Designing a minibinder against a glutaredoxin domain-containing protein

Target, a glutaredoxin domain-containing protein from the Terrabacteria group: MKVFLYALSTCYHCQRTKKWLNEHQVDYDFVDVDLAEGEEKKRLVQEVKGLTGTTQFPVFKVGEQFTVGFNEELFKEMLGIT

Starting binder, 64 residues in three helices: SSPEDDAEFEEFVRRLKRKLRRRGVSDRDIRRYERLQRRLYRNPDDAALEAEIQEYFERIIREQ

Modelled complex:
Amino acid sequence: MKVFLYALSTCYHCQRTKKWLNEHQVDYDFVDVDLAEGEEKKRLVQEVKGLTGTTQFPVFKVGEQFTVGFNEELFKEMLGIT
Amino acid sequence: SSPEDDAEFEEFVRRLKRKLRRRGVSDRDIRRYERLQRRLYRNPDDAALEAEIQEYFERIIREQ
Repeated sequence: MKVFLYALSTCYHCQRTKKWLNEHQVDYDFVDVDLAEGEEKKRLVQEVKGLTGTTQFPVFKVGEQFTVGFNEELFKEMLGIT
Repeated sequence: SSPEDDAEFEEFVRRLKRKLRRRGVSDRDIRRYERLQRRLYRNPDDAALEAEIQEYFERIIREQ
């Protein structure tokens, strides 16, 4: 099951999410969308909007499920941990 | 919040200000963004505030 995070490097809740994932030893990949440039940034923004209907961060994705914002209880549920 | 959490937040603030300056964001907008992030740190479950911050960030980055 693939774990991915769309983030902004200047977003507090994105920092909280990264810290939480690291503390729970979750293997995940991420992208800081605000650090991307040109066509790659445009593609990432459209990808987030297509997935969530918004351009709000963080977007935490496990397989086909996603959630927007920091929600520890939902993160645990999506990851299957207690 | 713990002293460790406060220290981590202050380091986050230092990094975000540096990043915004590198992008050419005005000192006025940097100060406002910092104030909003500090309010969110103190009220982390305030969803309306979070949405306001992200709309503001999108606007200031688009203007660059």

The site centers on the target's L8–C11 loop and the helix after it, which carries Y12, H13, Q15 and K19. Target D34 and L35 and the T55–F57 loop flank this center. All structures and effects on binding described here are a prediction model's plausible guesses, and none has been measured. Each variant is compared with the parent, the best design so far, and its changes are kept only if it does better.

1. What does E50L+Q54E do in helix 3? It is predicted to weaken binding. In the parent, E50 rests against target H13, while Q54 lies against target Q56 and F57 and hydrogen-bonds to the latter's backbone. The variant has no reliable placement on the target. Glutamate cannot donate a hydrogen bond as glutamine can, which may matter, but either change could be responsible.

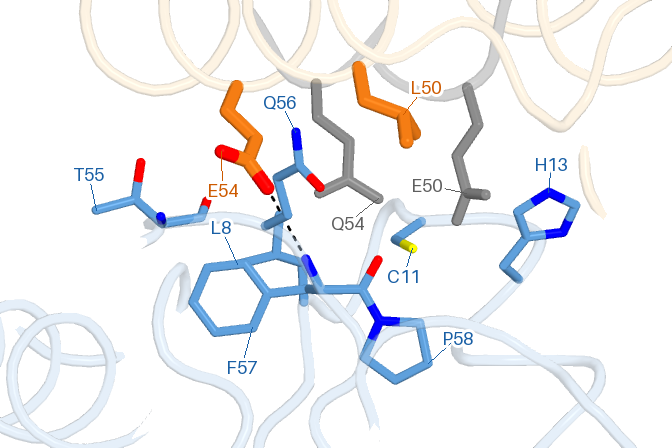
Binder changes E50L+Q54E near target H13, Q56 and F57, with old side chains in gray, new ones in orange and target residues in blue. In every panel, a dashed line is a polar contact in that particular model; some don't hold up in repeat predictions, and the text doesn't count them.

2. How does F12N+R15Y fare in helix 1? It underperforms in silico. Binder F12 covers target T10, C11, Y12 and Q15, and binder R15 hydrogen-bonds to that same Q15. With both replaced, the binding arrangement becomes uncertain. A small, polar asparagine is probably a poor substitute for a broad ring, though its effect cannot be separated from the tyrosine's.

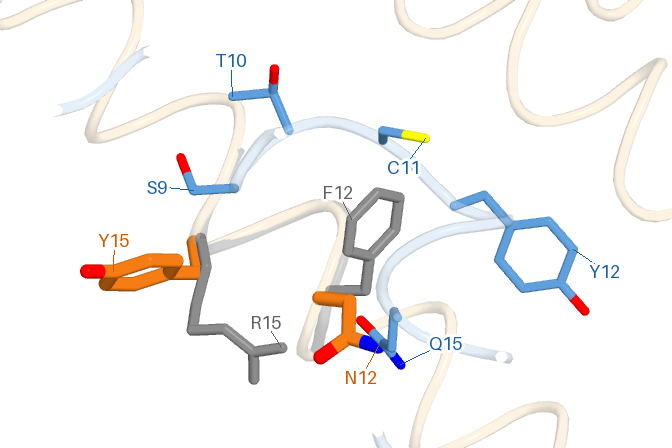
F12N+R15Y laid onto the parent's pose, beside target S9 through Y12 and Q15.

3. What happens with Q54I alone? The variant is predicted to bind more weakly. It cannot be placed on the target with confidence, and isoleucine has no polar group to replace the parent's hydrogen bond to the backbone of target F57.

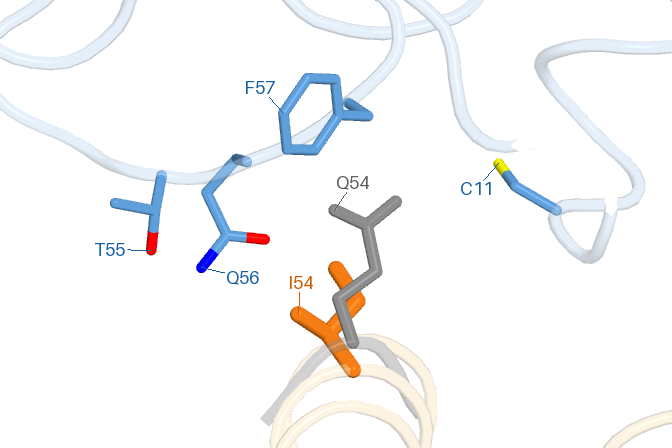
Q54I beside target C11, T55, Q56 and F57.

4. What about a small polar residue there, with Q54T? This is also expected to hurt, and the modelled complex is again uncertain. Threonine can form hydrogen bonds, but it may be too short to reach the target F57 backbone as glutamine does.

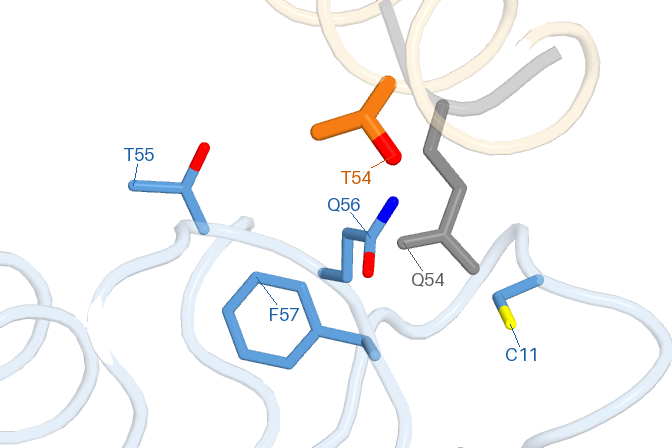
Q54T with target C11 and the T55–F57 loop.

5. Does I61L, late in helix 3, make a difference? Predicted binding stays about the same, so the change is not kept. The isoleucine only grazes target K41, and the leucine grazes target D34 and K41. With so little contact, exchanging similar hydrophobic side chains plausibly matters little.

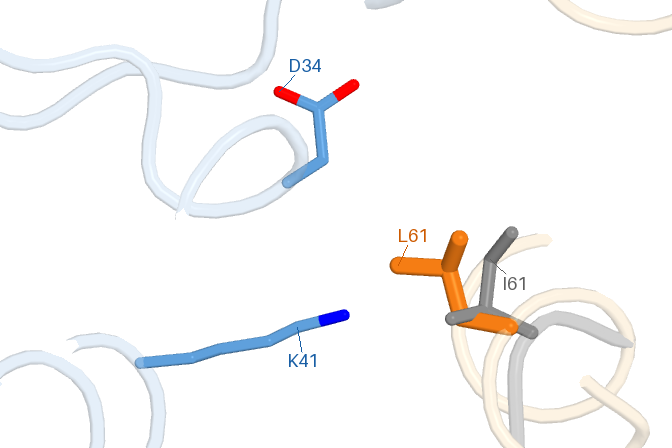
I61L near target D34 and K41.

6. How does the flexible side chain of Q54M compare? It is predicted to diminish binding, and no dependable bound arrangement emerges. Methionine has roughly glutamine's reach but lacks its amide, which suggests that length alone does not satisfy the target's backbone at F57.

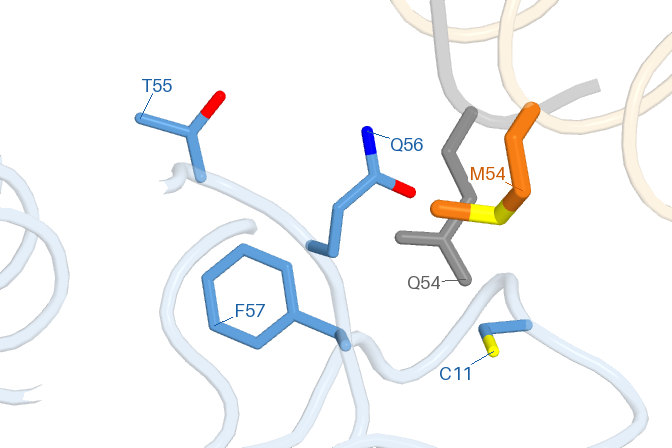
Q54M next to target C11, T55, Q56 and F57.

7. What comes of reversing a charge with E50R? The variant underperforms in silico. The parent's glutamate lies against target H13, whereas the variant's position is too uncertain to assign contacts. A longer, positive side chain may be a poor neighbor for that histidine.

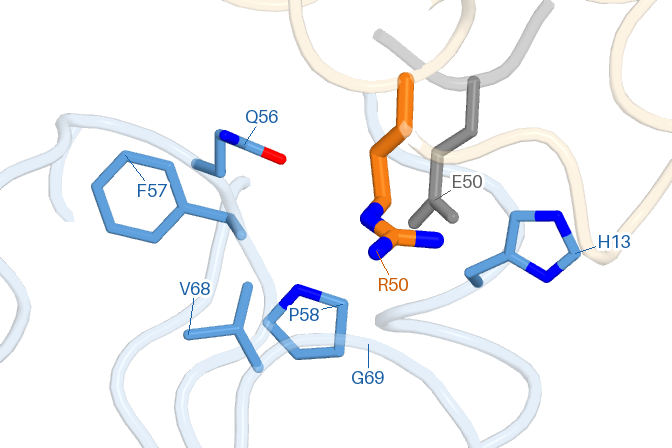
E50R among target H13, Q56, F57, P58, V68 and G69.

8. What is the effect of E8G+A51S, in helices 1 and 3? The pair is predicted to weaken binding. Binder E8 forms a salt bridge with target K19, while binder A51 only brushes target Q56. The variant finds no convincing placement. Glycine removes the charge and tends to loosen helices, making it the likelier cause, although neither change is tested alone.

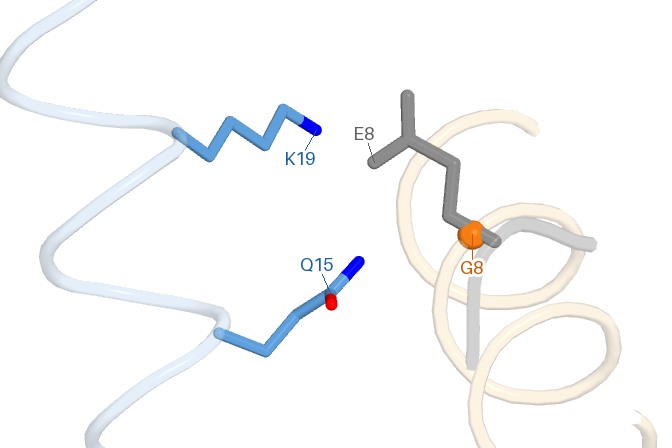
E8G near target Q15 and K19.

9. What does L16M do in helix 1? It is predicted to strengthen binding and becomes part of the parent. Both side chains sit against target T10, but binder L20 now joins in, while binder K19 loses its hydrogen bond to target S9. The flexible methionine may let the hydrophobic side chains settle more closely around the threonine.

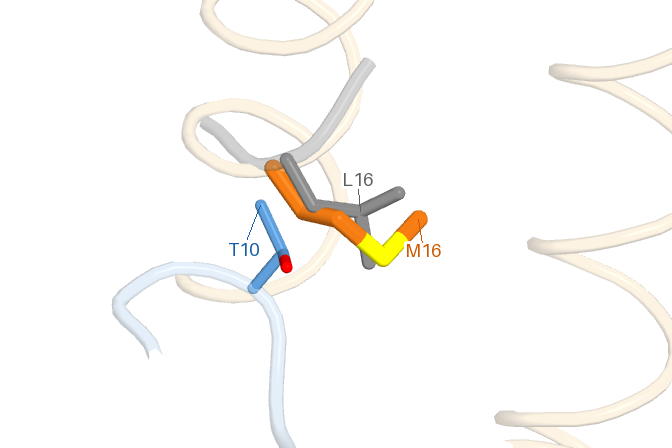
L16M beside target T10.

10. How does K19V+F57M, in helices 1 and 3, perform? It is predicted to bind much more tightly, and both changes carry forward. Binder K19 lies against target S9, whereas valine meets target T10 and L35. Binder F57 touches target L8, T10 and D34, whereas methionine touches L8 and C11. Binder Q37 also shifts its hydrogen bond from the backbone of target T10 to that of Y12, and binder E58 settles against target T55. A better nonpolar fit around the central loop is a reasonable inference, but the credit belongs to the pair.

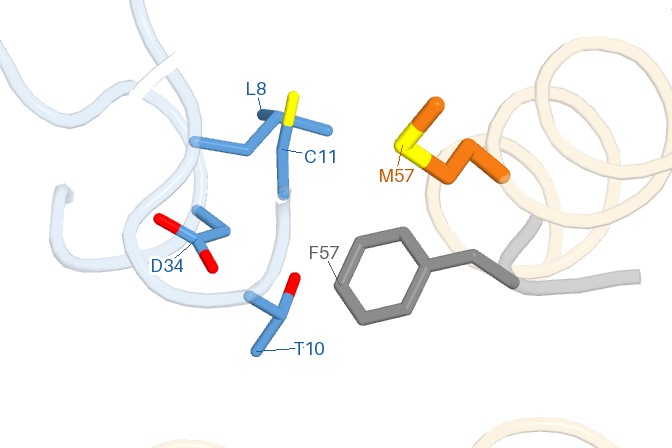
Binder F57M with target L8, T10, C11 and D34.

11. What follows from Y41R+E50I, in helices 2 and 3? The variant performs about as well as the parent in silico and is not adopted. Arginine keeps the tyrosine's contact with target Y12, and isoleucine keeps the glutamate's with target H13. In this parent, those contacts apparently require neither a ring nor a negative charge.

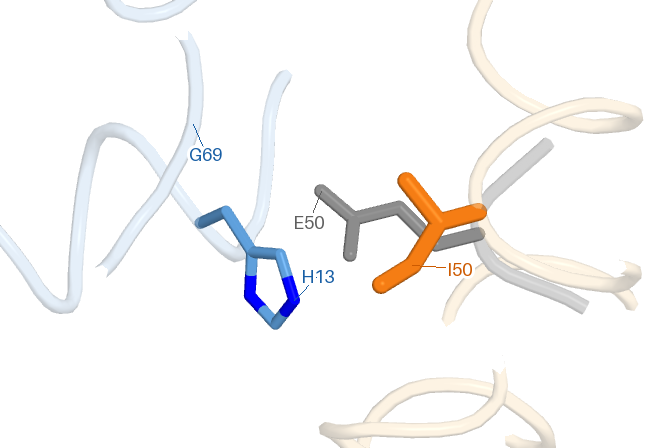
E50I near target H13 and G69.

12. What about P44Q+E58S, in the loop after helix 2 and in helix 3? The combination is expected to hurt. Binder P44 now only skims target H13 and R16, while glutamine hydrogen-bonds to target Y12 and R16. Serine trades packing against target T55 for a hydrogen bond, and binder Q37 switches back from the target Y12 backbone to T10. The added bonds do not explain the decline, though losing proline's rigidity might contribute.

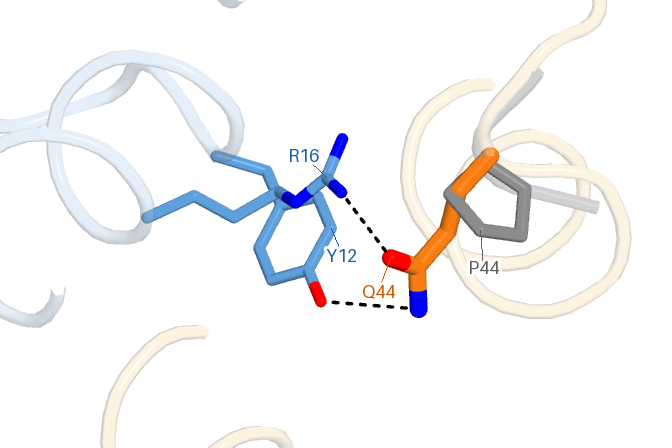
P44Q beside target Y12 and R16.

13. How does Y56F+E58A fare in helix 3? It is predicted to boost binding and becomes the new parent. Neither ring at binder position 56 touches the target steadily, and alanine makes less contact with target T55 than glutamate does. Binder I61, however, gains contact with target D34. The benefit may be indirect, perhaps through alanine's preference for helices or altered packing within the binder.

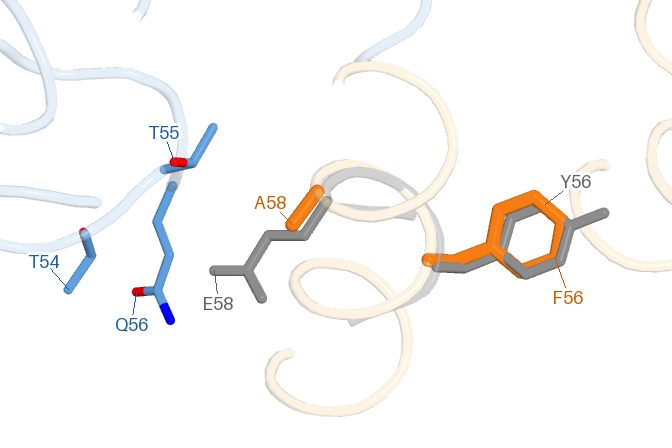
Y56F+E58A with target T54, T55 and Q56.

14. What does Q54I do in this newer parent? It is again predicted to weaken binding. Isoleucine keeps the contact with target Q56 but loses the hydrogen bond to the target F57 backbone. Binder M57 also loses target C11, and binder I61 loses target L8 and D34, suggesting that the glutamine holds much of helix 3 in place.

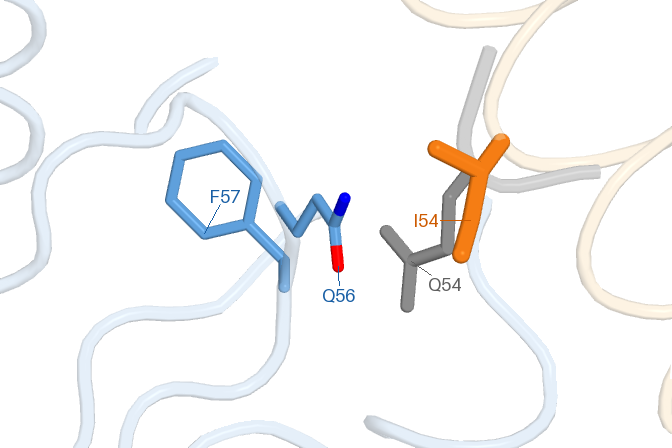
Q54I beside target Q56 and F57.

15. What happens when M16R puts a charge in helix 1? The variant is predicted to bind far more weakly. Methionine nestles against target T10, but with arginine the binder has no trustworthy placement. Leucine and methionine are both accommodated here, so burying a charge is the likely problem.

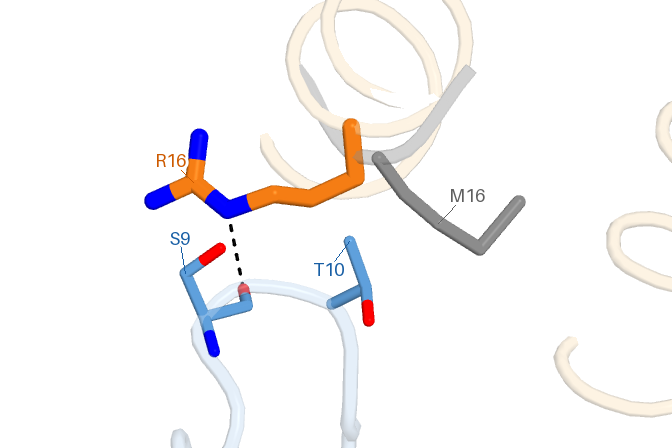
M16R near target S9 and T10.

16. How does V19L+Q54V, in helices 1 and 3, compare with the parent? It underperforms by a wide margin in silico. Leucine retains the contacts with target T10 and L35. Valine at binder position 54 still touches target Q56 but lacks the bond to the target F57 backbone, and binder M57 and I61 lose target C11 and D34, respectively. The resemblance to Q54I points to position 54, although the bulkier leucine may add to the loss.

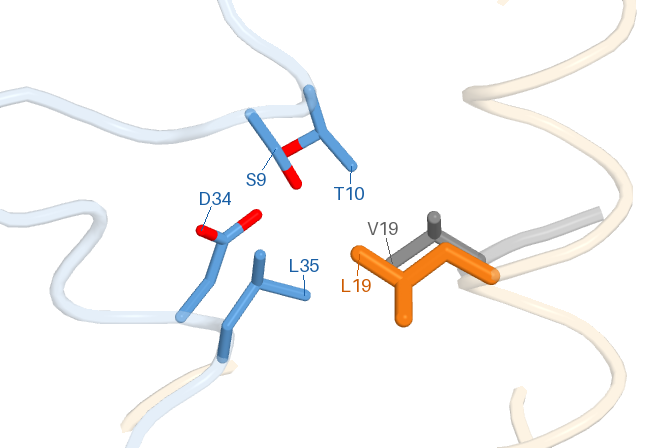
V19L among target S9, T10, D34 and L35.

17. What is the effect of L40I+I61M, in helices 2 and 3? It is predicted to diminish binding. Binder L40 spans target Y12 and H13, but isoleucine reaches only Y12. Binder I61 by now meets target L8, D34 and V45, but methionine keeps only L8. Both replacements are hydrophobic, so shape probably matters at one or both positions.

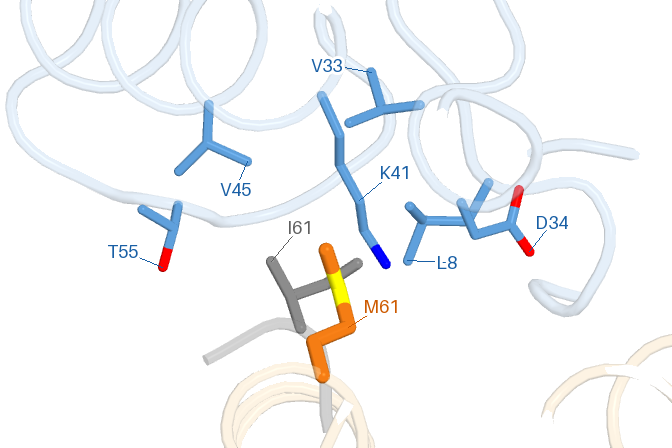
I61M with target L8, D34, V45 and their neighbors.

18. What do the polar side chains of V19N+A58H do in helices 1 and 3? They are expected to hurt greatly. Asparagine keeps contact with target L35 and hydrogen-bonds to target S9, but gives up valine's contact with target T10. Histidine presses against and hydrogen-bonds to target T55, which alanine hardly reaches, and binder Q37 gains a bond to the target T10 backbone. These bonds may not repay the cost of taking polar groups out of water, and either change could dominate.

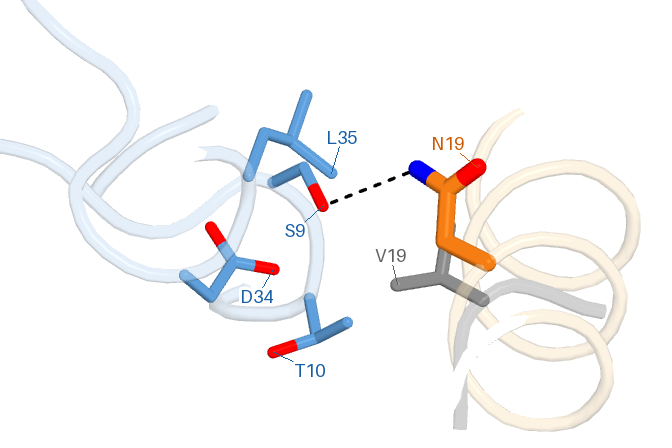
V19N beside target S9, T10, D34 and L35.

19. How does E8D+F9R, early in helix 1, turn out? It is predicted to weaken binding sharply. Aspartate keeps the salt bridge to target K19 but loses glutamate's packing there, and arginine abandons the phenylalanine's contact with target Y12. Binder R15 loses its bond to target Q15 and binder I61 loses target D34, although binder R23 gains a bond to the target L35 backbone. Loss of the aromatic contact is a plausible cause, but it is not tested alone.

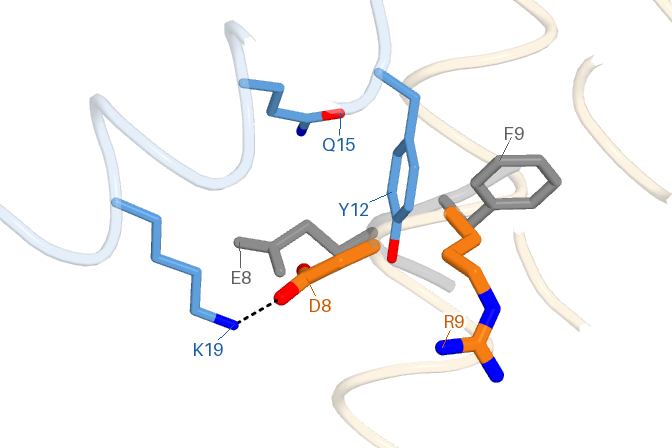
E8D+F9R near target Y12, Q15 and K19.

The best design is variant 13, which carries L16M+K19V+Y56F+F57M+E58A and is predicted to bind far more tightly than the start, with a confidently modelled interface.

Its sequence: SSPEDDAEFEEFVRRMKRVLRRRGVSDRDIRRYERLQRRLYRNPDDAALEAEIQEFMARIIREQ

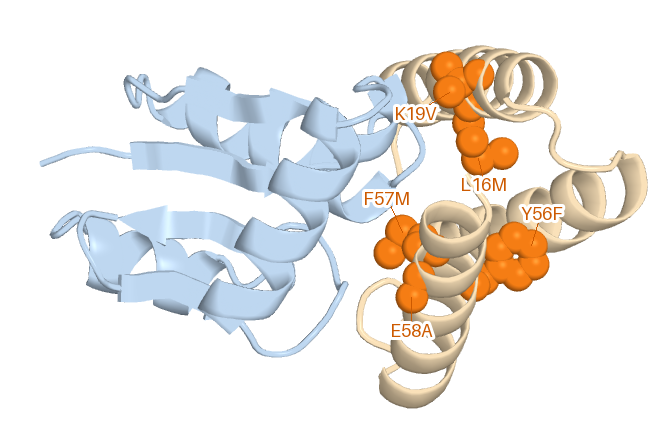
The final complex, with the target in pale blue, the binder in pale orange and side chains that differ from the start as orange spheres.

What does this target want from a binder? The predictions favor nonpolar side chains around its central loop: binder M16, V19 and L20 against target T10, binder M57 against target L8 and C11, and binder I61 against target L8, D34 and V45. They also favor keeping target Y12 covered by binder F9, F12 and L40. Several of these preferences rest on paired changes.

The best-supported polar contact joins binder Q54 to the target F57 backbone, since every variant that replaces this glutamine underperforms in silico. The favored design also keeps hydrogen bonds from binder Y33 and Q37 to the target backbone, and salt bridges from binder D5 and E8 to target K19. Binder positions 41 and 50 allow some variety, and alanine suffices at 58.

The predictions disfavor arginine at binder position 16 or 50, as well as variants that put polar residues in place of binder F9, F12 or V19. Extra hydrogen bonds at the rim do not by themselves promise tighter predicted binding.